The target is a thioesterase domain-containing protein.

Target sequence: MENGVDDPDYGEFPLKAFLGLEIEDGDPGQAEAWLDVGVDHLNPNDVVHGGVVFTLADTAMGRATMSVLEEGLFCASIEVSVRFLRAVPAGRLRARVQVLHAGRRIVHLEGRVFIDSEEKPVAAVSGSFAVLGG

Starting binder sequence: GPSGYSEEEYRRRLKEANKDLAELRKEAKKQLEAAGLDEDAQEEIVLKAMIPATRILYKQLKESAQDAEDPVARFVAKLKELIEER

Here is the predicted structure of the unmutated complex.
Amino acid sequence: MENGVDDPDYGEFPLKAFLGLEIEDGDPGQAEAWLDVGVDHLNPNDVVHGGVVFTLADTAMGRATMSVLEEGLFCASIEVSVRFLRAVPAGRLRARVQVLHAGRRIVHLEGRVFIDSEEKPVAAVSGSFAVLGG
Amino acid sequence: GPSGYSEEEYRRRLKEANKDLAELRKEAKKQLEAAGLDEDAQEEIVLKAMIPATRILYKQLKESAQDAEDPVARFVAKLKELIEER
């Protein structure tokens, strides 16, 4: 696995393309991911599938984690938790996450998921990622 | 591509459609608030009205089909129905 924010192909994977997911970097330890809801994101009740919200949050957290790691290191998720607060029938879905604490072996994160420019989140997220390669 | 059905064009159309839906939701919430409904009722009604509209719209966009039914008109009609049921 190639490490680091300097790799132009880092963060590319087939599920990202399938979901139309995009990643936006912030300050070190911060990241966002977003997608525009369409038919391929919906569950049988025609609202966004919880797995889509999970994937968005997991991807953003992985990116934020990588942004605080030294060159040559990589990460793997230990746990990603999503608390679903509101159903989403449409819109631009965006996860905003930040590192809470970057230990030597484990990075802890939290974040929220929103639709459009709305202030109230549709999900609350947390996670922990192992630091590998060191 | 030249047909307008490339993956890039599809994502562009989704972006525009979802932007329009966001404005529609915002306006509907303002009208419901002015009618005296609390935030929970606003959210419930808008969600229920949005689903049949998005079913039409997202199908049209994915299939690149012209459909006679207008998703905005469907949203407005469902919104009125839900208000009357209360």
């Amino acid at each position: 696995m190639e490490n680091g924010v300097d790799d132009p192909d880092y963060g590319e994977f087939p599920l990202k393309a399938f979901l139309g997911l995009e990643i936006e970097d912030g300050d070190p330890g911060q990241a966002e991911a977003w997608l525009d809801v369409g038919v391929d994101h919906l569950n049988p009740n025609d609202v966004v599938h919880g797995g889509v919200v999970f994937t968005l949050a997991d991807t953003a957290m992985g990116r934020a984690t990588m942004s605080v790691l030294e060159e040559g290191l990589f990460c793997a998720s230990i746990e990603v938790s999503v608390r679903f607060l509101r159903a989403v029938p449409a819109g631009r879905l965006r996860a905003r996450v930040q590192v809470l604490h970057a230990g030597r072996r484990i990075v802890h994160l939290e974040g929220r998921v929103f639709i459009d420019s709305e202030e109230k989140p549709v999900a609350a997220v947390s996670g922990s990622f192992a630091v590998l390669g060191g | 591509g030249p047909s307008g059905y490339s993956e890039e064009e599809y994502r562009r159309r989704l972006k525009e459609a979802n932007k329009d839906l966001a404005e529609l939701r915002k306006e509907a919430k303002k009208q419901l608030e002015a009618a005296g409904l609390d935030e929970d009722a606003q959210e419930e009604i808008v969600l229920k009205a949005m689903i049949p509209a998005t079913r039409i719209l997202y199908k049209q966009l994915k299939e690149s089909a012209q459909d006679a039914e207008d998703p905005v008109a469907r949203f407005v009609a469902k919104l009125k129905e839900l208000i009357e049921e209360r």

All structures and binding outcomes described here are computed predictions, not measurements.

## Variant 1

The binder mutations L21->M + K29->N leave predicted affinity about unchanged. In helix 1, methionine only grazes target A90, as leucine does, while uncharged N29 gives up a salt bridge to target E118. Binder R25 gains packing against E118, which may compensate. The starting design remains the reference.

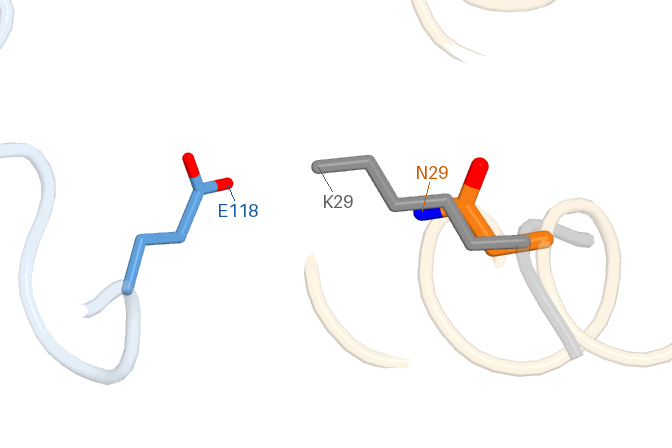
K29->N beside target E118, with the old side chain in gray, the new one in orange and the target in blue. These views use one predicted model apiece and draw its polar contacts as dashes; only those that persist from model to model count as bonds in the text.

## Variant 2

With L14->M + N18->K, the design is far inferior by the score. In helix 1 of the reference, L14 rests on target G38, and N18 hydrogen-bonds to the target backbone at V37 and G91. A long, charged lysine may fit poorly there, but the variant cannot be placed reliably on the target, and neither mutation can be blamed alone.

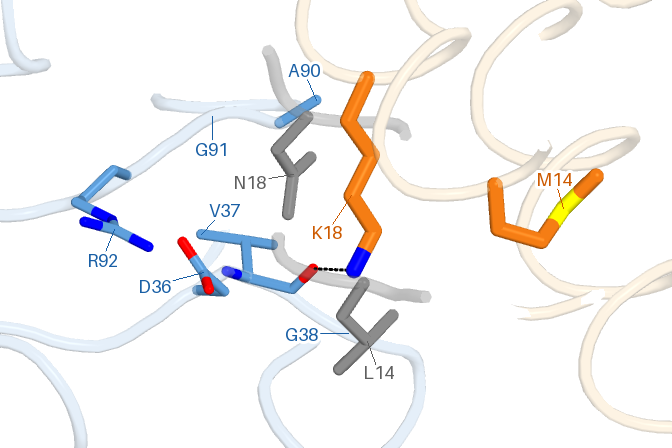
L14->M + N18->K with target D36, V37, G38 and G91.

## Variant 3

K15->A outperforms the reference in silico. On helix 1, K15 holds a positive charge near target R92, also positive. Alanine only brushes target D36 and R92, so the gain probably comes from relieving repulsion. This variant becomes the reference.

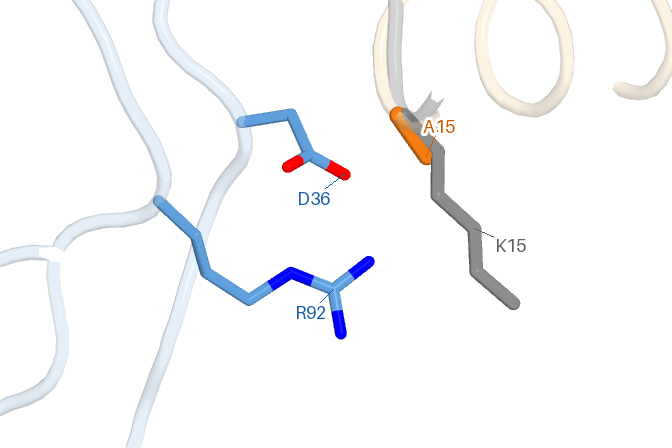
K15->A beside target D36 and R92.

## Variant 4

E43->D + A73->I is expected to give a weaker binder and is set aside. Shortening the acid in helix 2 exchanges a salt bridge to target R86 for one to target K120. Position 73, in helix 3, makes no lasting target contact in either form. The cost could lie in aspartate's shorter reach or in isoleucine's bulk within the binder.

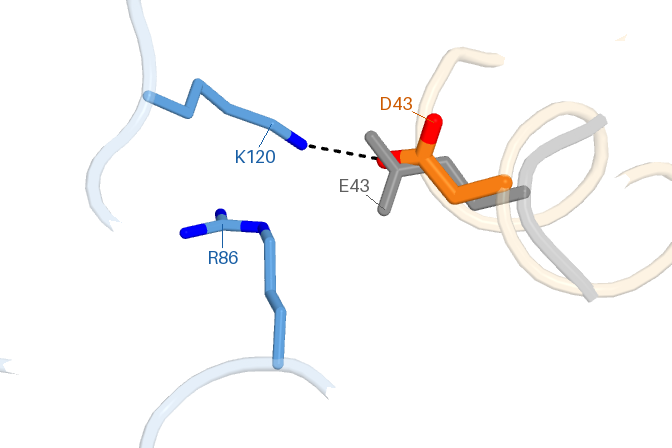
E43->D with target R86 and K120.

## Variant 5

Predicted affinity is higher with A22->H + T54->A, and both mutations enter the reference. Where A22 simply lies against target D116, histidine adds hydrogen bonds to D116 and neighbouring S117. Position 54, in helix 2, stays in marginal contact with target P89 and A90. Nearby, binder M50 gains packing on A90, and binder Y58 a hydrogen bond to the target G91 backbone. Either the new polar contacts or a closer fit of helix 2 could explain the gain.

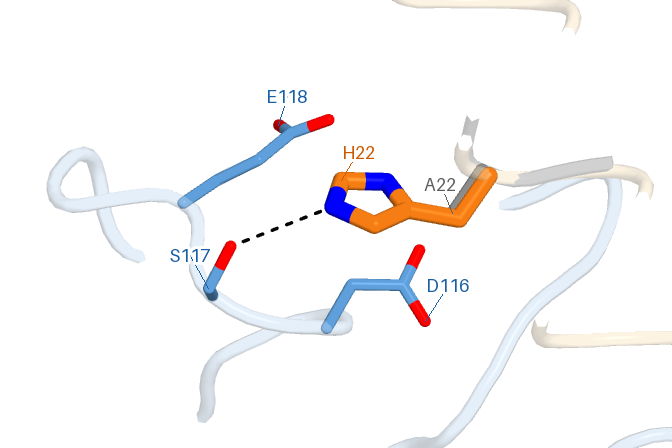
A22->H with target D116, S117 and E118.

## Variant 6

Y58->F is level with the reference by the score and is not adopted. This helix 2 ring still covers target V37, G38, V39 and A90. Without the hydroxyl, the hydrogen bond to the target G91 backbone disappears, and binder M50 also loses its packing on A90. The ring therefore seems to matter more than the hydroxyl.

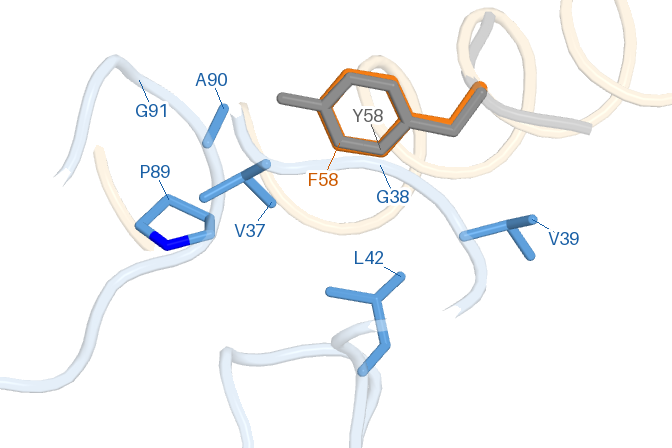
Y58->F with target V37, G38, V39, A90 and G91.

## Variant 7

N18->L underperforms by a wide margin in silico. Asparagine hydrogen-bonds to target D36 and the backbone of V37 and G91, whereas leucine offers only packing, against target D36, A90 and G91. Although some contacts form elsewhere, binder L14 loses target G38 and binder H22 loses target D116. Leucine probably covers polar groups without satisfying them, and N18 stays.

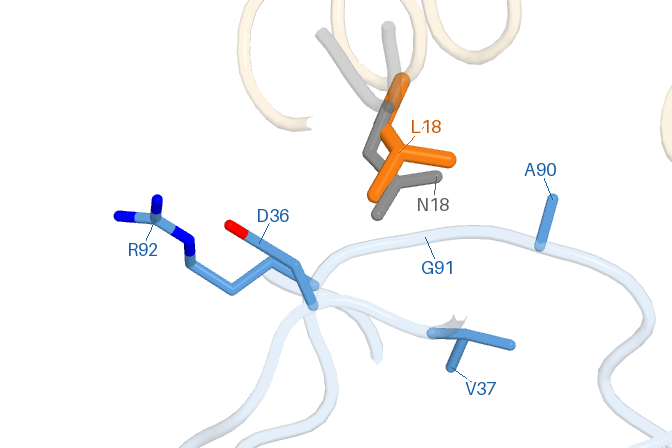
N18->L with target D36, V37, A90 and G91.

## Variant 8

R25->K makes little difference to predicted affinity. Arginine in helix 1 forms a salt bridge with target D116, and lysine pairs with both D116 and E118. Either positive side chain appears to suit this acidic loop, and the reference keeps arginine.

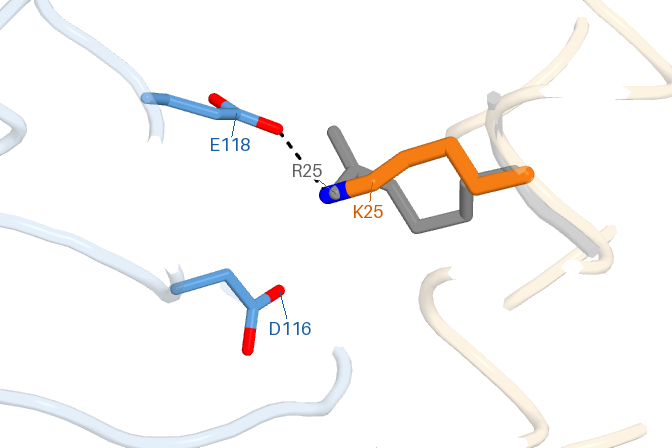
R25->K beside target D116 and E118.

## Variant 9

The pair Y58->F + L82->R is inferior by the score. F58 again keeps the ring contacts and loses the bond to target G91. Position 82, in helix 3, has no persistent target contact before or after, yet binder H22 loses its hold on target D116 and S117. Since Y58->F alone is neutral, L82->R may disturb the binder's helical packing, by itself or in combination.

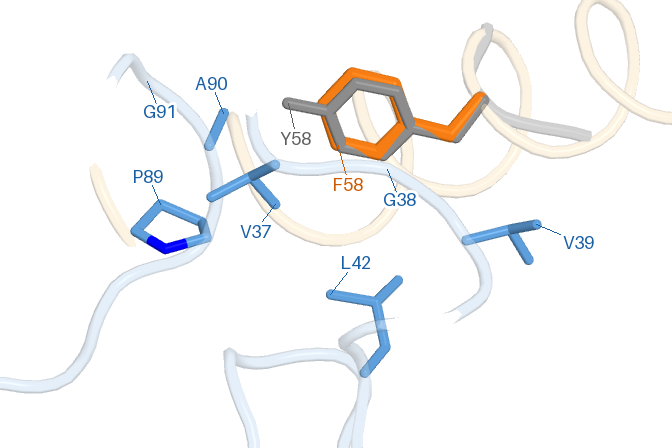
Y58->F with target V37, G38, V39, A90 and G91.

## Variant 10

Predicted affinity is lower for Y58->F + E63->A. As with Y58->F alone, the bond to target G91 and the packing of binder M50 on target A90 are lost. Neither residue at position 63 in helix 2 steadily engages the target, so the contacts do not explain the decline.

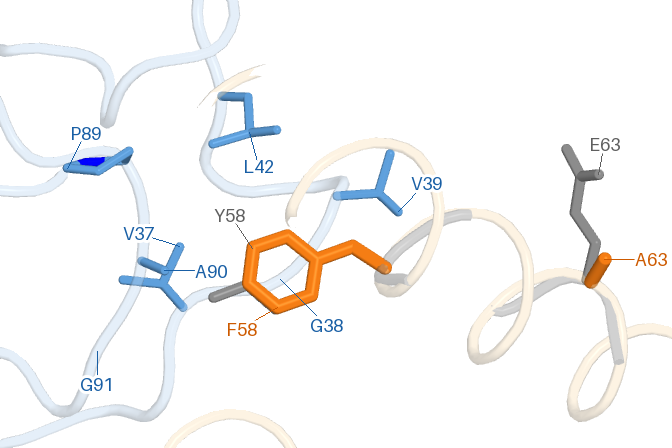
Y58->F + E63->A with target V37, G38, V39, A90 and G91.

## Variant 11

N18->D is expected to make a much weaker binder. Aspartate preserves the hydrogen bonds to the target backbone at V37 and G91, but puts a negative charge beside target D36, formerly a hydrogen-bond partner. Binder H22 and R25 also lose their contacts with target D116. Together with N18->L, this suggests that the site needs a side chain both polar and neutral.

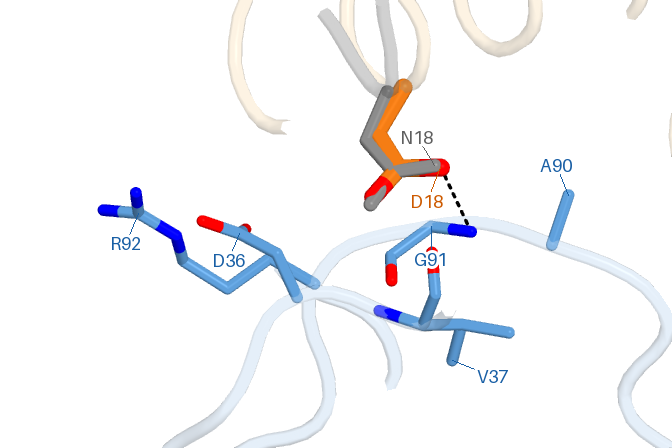
N18->D with target D36, V37 and G91.

## Variant 12

Y58->W underperforms the reference in silico. Tryptophan lies against the same target residues, V37, G38, V39 and A90, but the bond to G91 is lost, as is the packing of binder M50 on A90. Phenylalanine alone incurs those losses without penalty, so the larger ring's size or shape is the likelier cause.

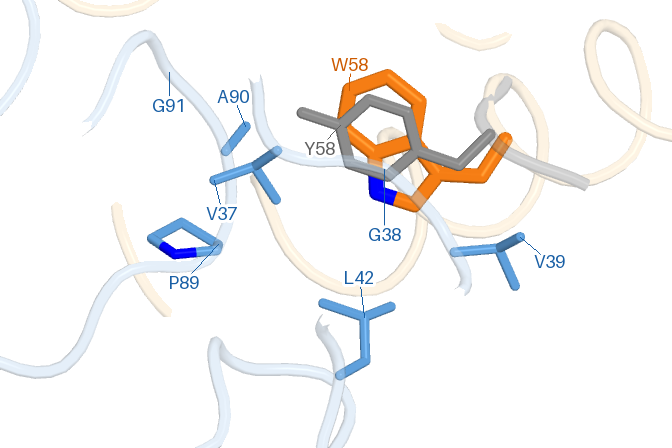
Y58->W with target V37, G38, V39, A90 and G91.

## Variant 13

H22->R + R55->N lowers predicted affinity. R22 scarcely reaches target D116 and lacks histidine's hydrogen bonds to D116 and S117. In helix 2, N55 still lies against target D46, but a hydrogen bond replaces the salt bridge. Losing that charge pair is a plausible cost, although the two mutations are not separated here.

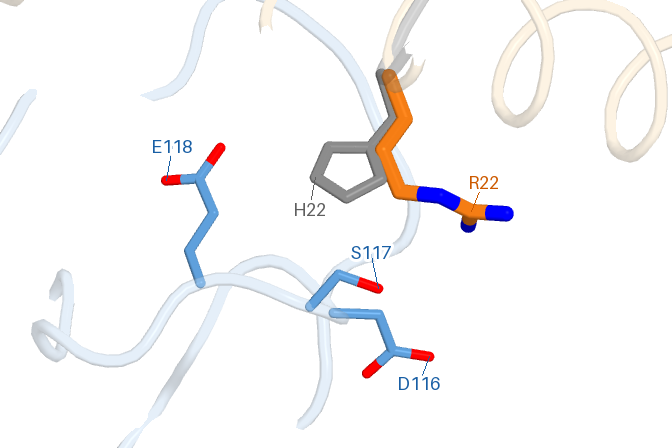
H22->R with target D116, S117 and E118.

## Variant 14

E39->D + A54->S performs about as well as the reference in silico and is not carried forward. In helix 2, the shorter D39 loses the salt bridge to target K120, while S54 adds a hydrogen bond to the target P89 backbone. The effects may cancel, or both may be small.

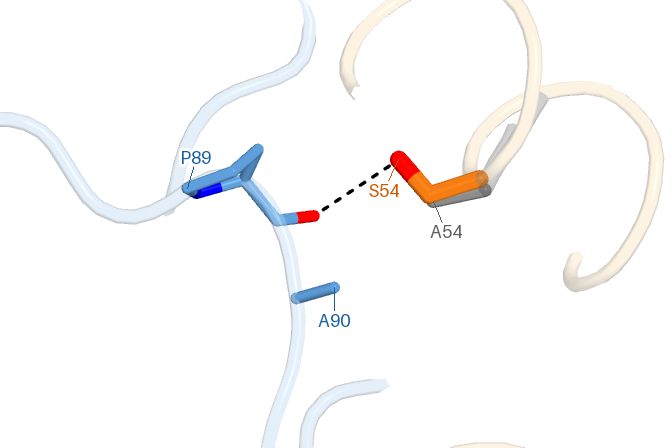
A54->S beside target P89 and A90.

## Variant 15

The reversion H22->A leaves predicted affinity about the same, and the reference stands. Alanine still touches target D116 but cannot form histidine's hydrogen bonds to D116 and S117, so those bonds appear to add little. Because this variant retains A54, it also suggests that T54->A supplies much of the gain in variant 5.

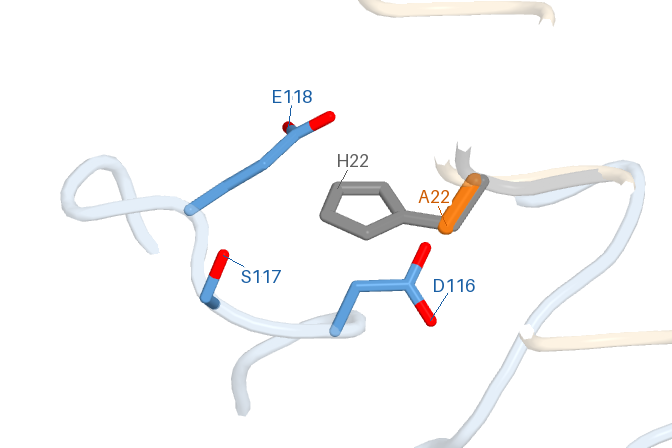
H22->A with target D116, S117 and E118.

## Variant 16

R11->K + E39->D is comparable to the reference by the score and is not adopted. In helix 1, R11 hydrogen-bonds to the target backbone at A17 and F18 and rests on G20. Lysine trades these contacts for a salt bridge with target E22, while binder D39 this time keeps the bridge to target K120. Both sites seem to tolerate alternative polar pairings.

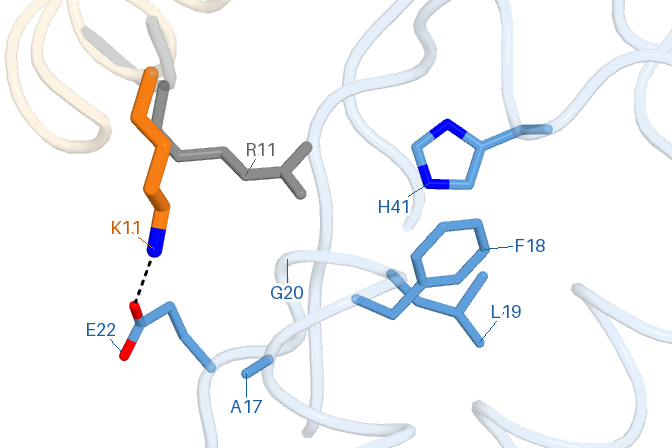
R11->K with target A17, F18, G20 and E22.

## The resulting design

The best design overall is variant 5, which carries K15->A + A22->H + T54->A. It has a confidently modelled interface and is expected to be a stronger binder than the starting design.

Final binder sequence: GPSGYSEEEYRRRLAEANKDLHELRKEAKKQLEAAGLDEDAQEEIVLKAMIPAARILYKQLKESAQDAEDPVARFVAKLKELIEER

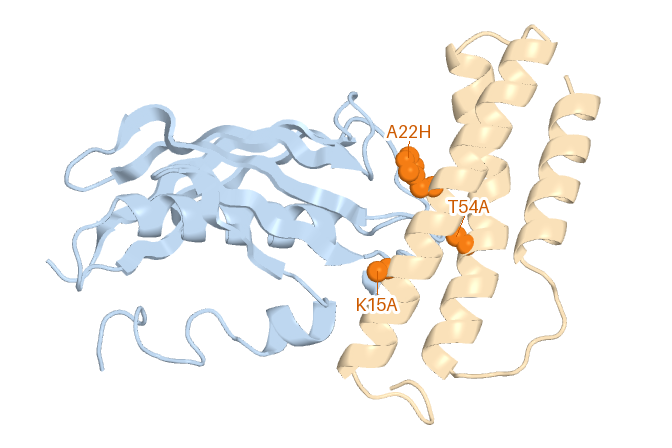
The whole final complex, with the target in pale blue, the binder in pale orange and the side chains changed from the start as orange spheres.

The predictions favor an interface carried by binder helices 1 and 2. The clearest preference is for asparagine at position 18, whose neutral amide bonds to target D36 and the backbone of V37 and G91. Position 58 suits tyrosine or phenylalanine, lying over target V37 to V39 and A90. Alanine is favored over lysine at position 15, near target R92, and a small side chain appears to suit position 54. Position 22 accepts histidine or alanine.

Binder L47, M50 and I51 supply nonpolar packing across target A87, P89, A90 and V47, although no variant tests them. Around them, the models pair opposite charges: positive binder residues at 25, 55 and 62 face target D116, D46 and D40, and acids at 39 and 43 face target K120 and R86.

The predictions argue against a hydrophobic or charged residue at binder position 18, a positive charge at 15 and tryptophan at 58. More tentatively, since the evidence comes from paired mutations, they favor keeping binder E43 and R55, and caution against assuming that positions 63, 73 and 82 can change freely just because they make no lasting contact with the target.